Side-chain swaps in a nanobody against ribosomal protein eL14

The target was the archaeal large ribosomal subunit protein eL14.

Target sequence: MSAIEIGRVCVKTKGREAGKRCVVVDIIDKNFVIASGPKELTGIKRRRVNINHLEPTEEKINIKRNTTDEEIRELLEKEEKKT

Starting nanobody, numbered sequentially: QVQLVESGGGLVQAGGSLRLSCGASGTPYPFLRMGWYRQASGKQRELVASITLSGSTDYADSVKGRFTISRDNAKNTVYLQMNSLKPEDTAVYYCKARSWGNRGDNDYWGQGTQVTVSS

Computed backbone of the complex, before any changes:
Amino acid sequence: MSAIEIGRVCVKTKGREAGKRCVVVDIIDKNFVIASGPKELTGIKRRRVNINHLEPTEEKINIKRNTTDEEIRELLEKEEKKT
Amino acid sequence: QVQLVESGGGLVQAGGSLRLSCGASGTPYPFLRMGWYRQASGKQRELVASITLSGSTDYADSVKGRFTISRDNAKNTVYLQMNSLKPEDTAVYYCKARSWGNRGDNDYWGQGTQVTVSS
């Protein structure tokens, strides 16, 4: 069970990036979040995304609002090692 | 489509050295982790060394101090410098790369390169 929240790993469901993973980095309102691939790893830029275009996964990384893409990459490296 | 191609394997006498290379093609994005596994005849494939995008390394106990993993992120290439080789290092060495961005399988493997260490 997975809610869309800061740190949630989601899969994009629309557009040319459909099927790719991203991380929710900020909540704007009930309809929109900011998500990042991060760009270095996926090509997906940090930007506003409609929550209806995201499918949340069970994976969540422990980040705060406005965590940088570099910090996210470092956390993803640590989470891969655990799993 | 991503492809990993190993090179540098061969026959070497005990105490010698080899350098393995593995180049990735088919993606502009770096891998979160790259590494080397080996499989000796009749045995299970085992991790030899891995290295993250940031440069953090991990080594099997049996190779610590003798093998060094490195990567060139601009070329999407990983290397394994193997020194003080022993007959027990004889195996097929496989390159592995792990991405993060795919919903499903993020693992890619090379075809393998044979390393044979004679006494």

All structures and binding changes described here were predicted by computation, not observed in experiments.

The first trial made the swap L53I in CDR2, and predicted affinity held about steady. Leu53 had rested against the target's Arg73 and formed a backbone hydrogen bond to its Glu77. Isoleucine kept the packing without the bond, apparently an adequate substitute, but the starting nanobody remained the working design.

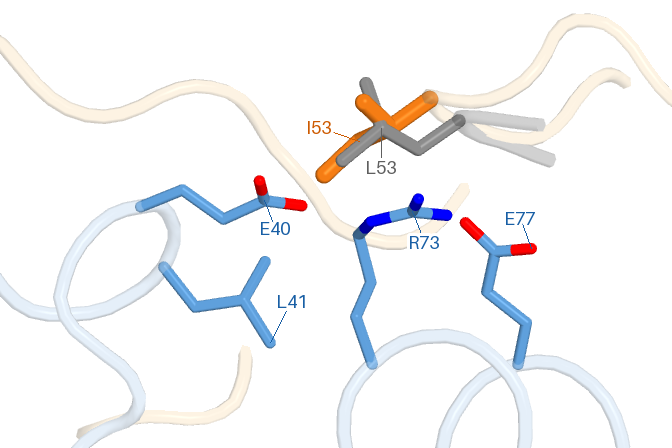
L53I is shown with the old side chain in gray, the new one in orange, and target residues Glu40, Leu41, Arg73 and Glu77 in blue. In every panel, a dashed line is a polar contact in that particular model; a bond that most other predictions lack is treated as absent in the text.

W100Y, in CDR3, ranked worse. Trp100 had lain against the target's Val9, Arg21, Cys22, Val23, Thr42 and Leu76, a largely nonpolar patch. Tyrosine reached Leu41 and hydrogen-bonded to the Gly37 backbone there, but gave up Val9, Cys22, Val23 and a backbone bond to Arg21. The binder's Leu53 also lost its hydrogen bond. The new polar contact probably could not repay these losses.

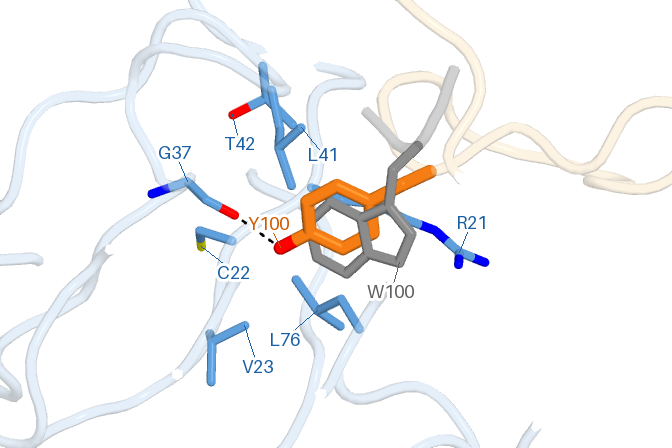
W100Y is shown among target residues Arg21, Cys22, Val23, Gly37 and Leu76.

With R98K in CDR3, the design ranked about the same, and the swap was not kept. Lysine, like arginine, packed against the target's Glu80 and formed a salt bridge with it. Either long, positive side chain seemed able to serve this acid.

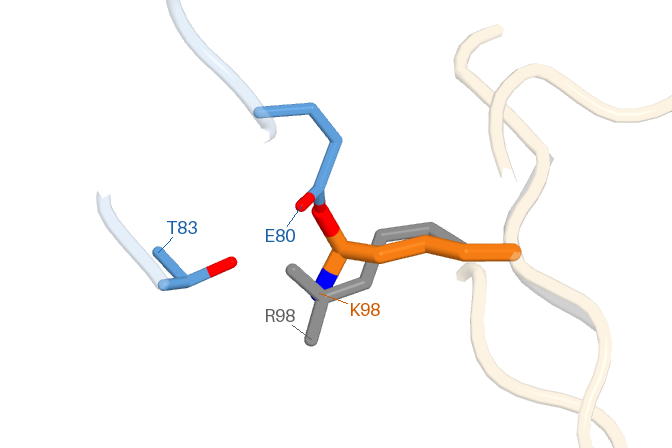
R98K is shown beside target residues Glu80 and Thr83.

The next trial paired G101L with R103Y in CDR3 and brought no clear predicted change. Leu101 preserved glycine's backbone bond with target Arg21 and added packing on Lys20 and Thr42. Tyr103 stayed on target Val11 and reached Arg21 and Thr57, but lost arginine's salt bridge to Glu55 and its backbone bond with Gly19. The binder's Trp100 exchanged some partners too. Gains and losses may have cancelled, and neither swap was carried forward.

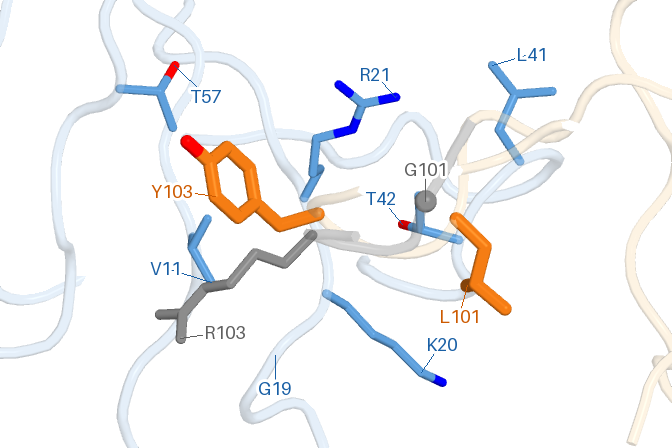
G101L and R103Y are shown with target residues Val11, Gly19, Lys20, Arg21, Thr42 and Thr57.

S54K in CDR2 gave a predicted loss. Ser54 had hydrogen-bonded to the target's Glu77 through both backbone and side chain, whereas lysine retained only the backbone bond and made no salt bridge. A short hydroxyl in the right place probably suited this glutamate better than an opposite charge on a long, flexible arm.

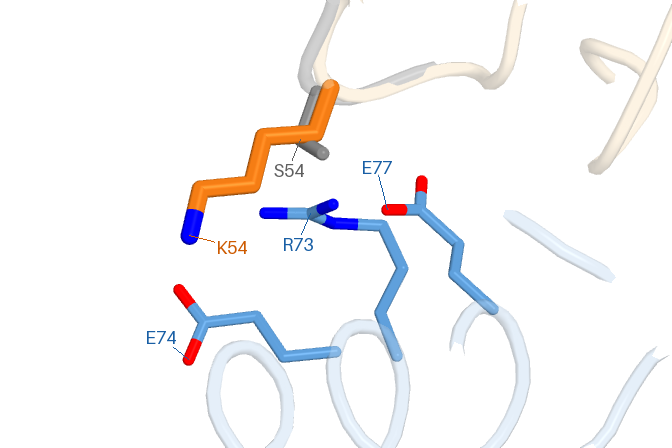
S54K is shown near target residues Arg73, Glu74 and Glu77.

P30A in CDR1 raised predicted affinity and entered the working design. Pro30 had simply leaned on the target's Glu40. Alanine kept that contact and added a hydrogen bond between the two backbones. Proline lacks an amide hydrogen and restricts the shape of a loop, so removing it plausibly allowed this bond to form.

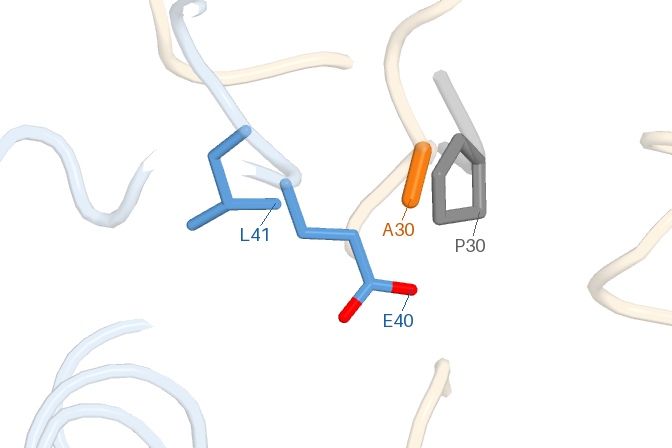
P30A is shown next to target residues Glu40 and Leu41.

When T52N and L53D were made together in CDR2, the result ranked far worse than the new working design. Thr52 and the Leu53 backbone had both hydrogen-bonded to the target's Glu77. The variant could not be placed reliably on the target, so its contacts offered no explanation. Repulsion between Asp53 and that glutamate was one possibility, but the effects of the two swaps could not be separated.

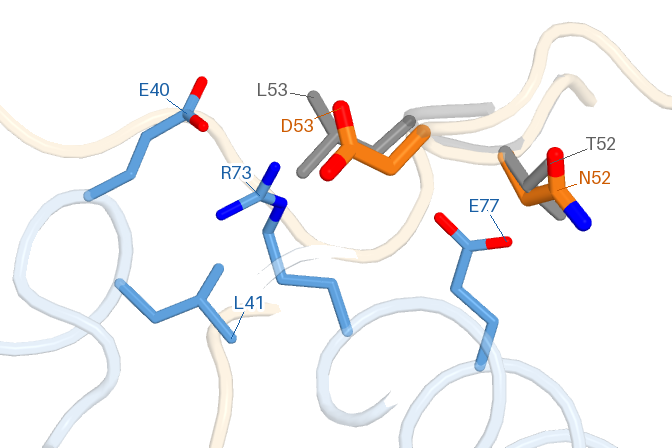
The T52N and L53D variant is laid onto the earlier design's pose, with target residues Glu40, Leu41, Arg73 and Glu77.

W100F left predicted affinity essentially unchanged, and tryptophan stayed. Phenylalanine covered most of the same target patch, trading Cys22 for Leu41, and preserved the backbone bond to Arg21. Elsewhere, the binder's Thr52 lost its hydrogen bond and Arg98 its salt bridge. Unlike tyrosine, this ring still reached the target's Val9 and Val23, suggesting that a smaller aromatic could suffice if it stayed on the nonpolar surface.

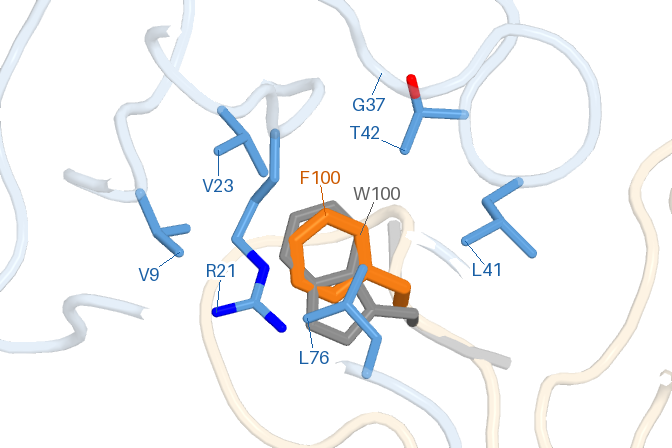
W100F is shown among target residues Val9, Arg21, Val23, Leu41, Thr42 and Leu76.

The CDR1 variant R33Q was expected to be a weaker binder. Arg33 had packed and formed a salt bridge with the target's Glu80, while the shorter, neutral glutamine only grazed its Lys81. The binder's Ala30 also stopped packing against target Glu40. Losing the charge pair was the likeliest cause.

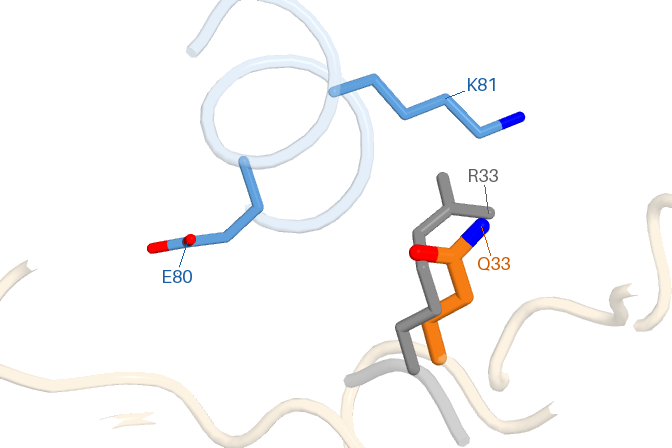
R33Q is shown beside target residues Glu80 and Lys81.

Combining T52D with S54K lowered predicted affinity. Thr52 and Ser54 had both hydrogen-bonded to the target's Glu77. Now Asp52 put a negative charge close to that acid, and Lys54 scarcely reached it. Repulsion may have contributed, although S54K had already ranked worse alone, so the aspartate's share was uncertain.

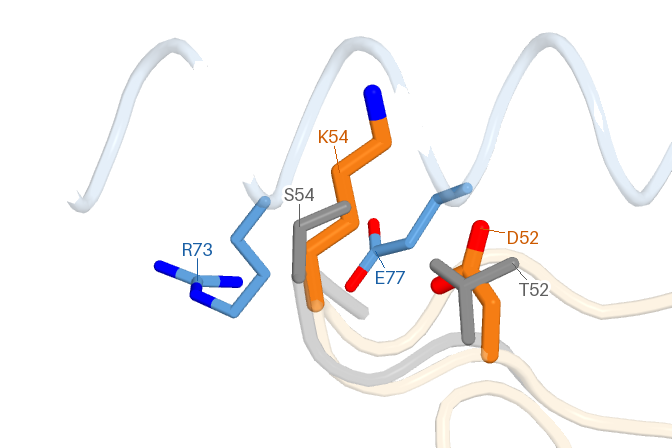
T52D and S54K are shown with target residues Arg73 and Glu77.

L32R in CDR1 ranked worse. Leu32 had nestled against the target's Leu41 and Leu76. Arginine instead bonded to the Leu76 backbone, lay along Glu80 and brought its positive charge near the target's Arg21. The binder's Arg98 and Asp105 gained polar contacts, but Ala30 and Trp100 lost some of their hold. The additions apparently did not offset poorer hydrophobic packing and the meeting of like charges.

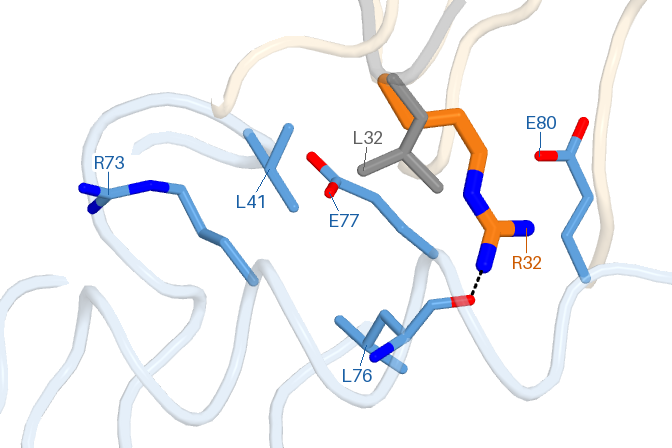
L32R is shown among target residues Leu41, Leu76, Glu77 and Glu80.

L53I was tried again, now with Ala30 present, and ranked about level with the working design. Here leucine offered only its backbone bond to the target's Glu77, which isoleucine replaced with packing on Arg73 and Glu77. The exchange looked even, and leucine was retained.

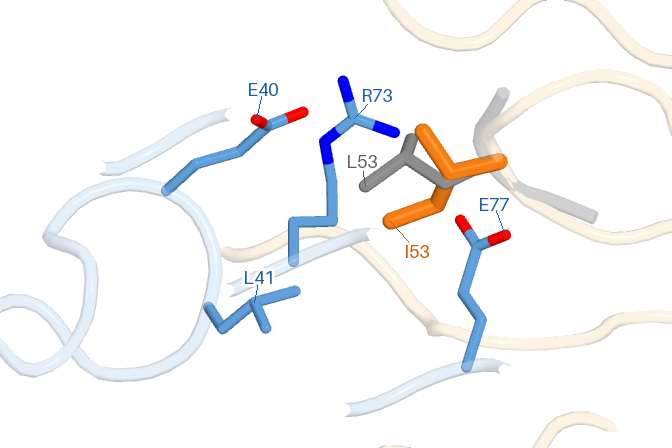
L53I is shown near target residues Glu40, Leu41, Arg73 and Glu77.

G101A and R103P, made together in CDR3, produced a predicted gain, and both joined the working design. Ala101 maintained the backbone bond with target Arg21 and added contact with Thr42. Pro103 remained on target Val11 but gave up the salt bridge to Glu55. These contacts alone did not clearly explain the result. Both swaps restrict backbone motion and may have steadied the loop, but neither was tested alone.

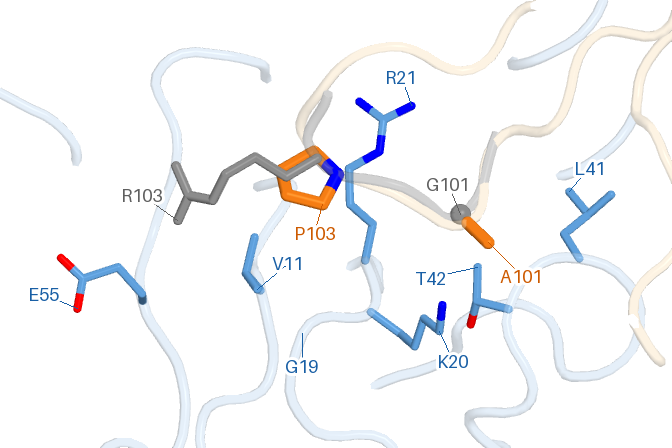
G101A and R103P are shown with target residues Val11, Arg21, Thr42 and Glu55.

With W100S, predicted affinity fell sharply. Tryptophan's broad packing and its backbone bond disappeared, leaving serine in only faint contact with the target's Glu59 and Leu76. Other binder loops suffered too, as Arg33 lost its salt bridge and Ser54 its hydrogen bonds. This suggested that a large ring at position 100 helped seat the whole nanobody.

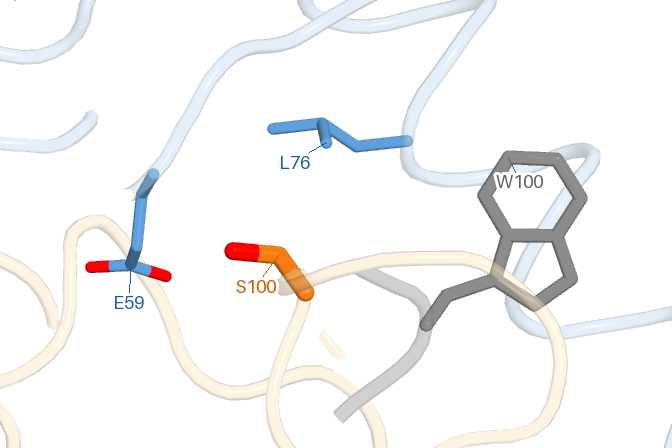
W100S is shown with target residues Glu59 and Leu76, with the old binder laid onto the new pose.

T52H in CDR2 plus R98H in CDR3 made little difference to predicted affinity and were not adopted. His52 kept threonine's packing on target Glu77, reached Lys81 and hydrogen-bonded to Glu80. His98 still touched Glu80, but without a salt bridge. The binder's Leu53 and Ser56 also picked up contacts, so the additions in CDR2 may have balanced the missing charge pair.

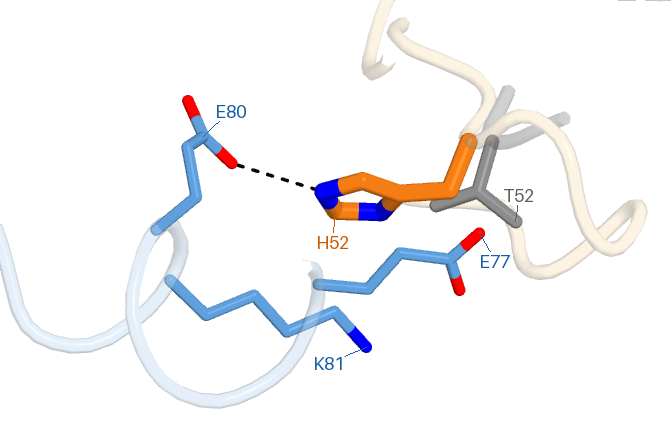
T52H is shown beside target residues Glu77, Glu80 and Lys81.

The L53F variant was expected to be a stronger binder and became the working design. Phenylalanine retained leucine's contact with target Arg73 and its backbone bond to Glu77, while extending onto Glu40 and Leu41. The larger, flat ring probably covered this surface more fully than leucine or isoleucine could.

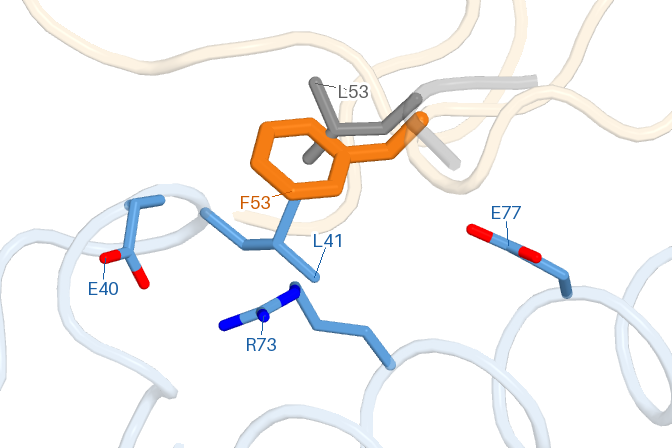
L53F is shown among target residues Glu40, Leu41, Arg73 and Glu77.

The best design overall carried P30A, L53F, G101A and R103P. It ranked far better than the starting nanobody, and its interface was predicted with confidence.

Final sequence: QVQLVESGGGLVQAGGSLRLSCGASGTPYAFLRMGWYRQASGKQRELVASITFSGSTDYADSVKGRFTISRDNAKNTVYLQMNSLKPEDTAVYYCKARSWANPGDNDYWGQGTQVTVSS

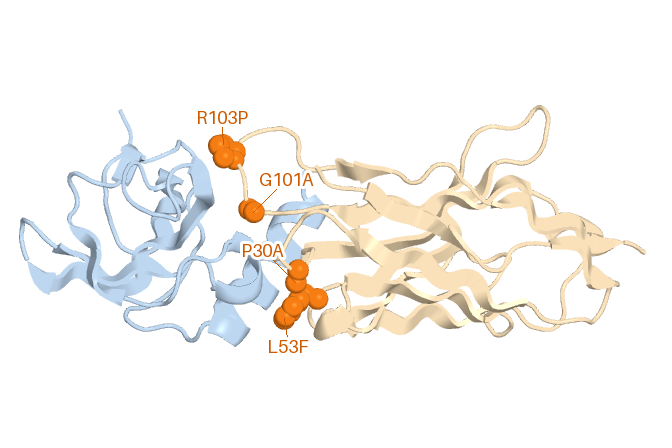
The whole final complex is shown with the target in pale blue, the binder in pale orange, and side chains that differ from the start as orange spheres.

Against this target, the predictions favored a hydrophobic center built on a large aromatic at binder position 100, either tryptophan or phenylalanine, covering the target's Val9, Val23 and Leu76. Leucine at 32 and phenylalanine at 53 extended the packing. The target's Glu80 was served by arginine at 33, with arginine or lysine at the more tolerant position 98, and its Glu77 by hydrogen bonds from the binder's Thr52 and Ser54. The predictions also favored alanine at 30, with its backbone bond, and the pairing of alanine at 101 with proline at 103.

They disfavored serine or tyrosine at 100, arginine at 32, glutamine at 33 and lysine at 54, along with both pairs of swaps that put an aspartate at 52 or 53, next to the target's acidic Glu77.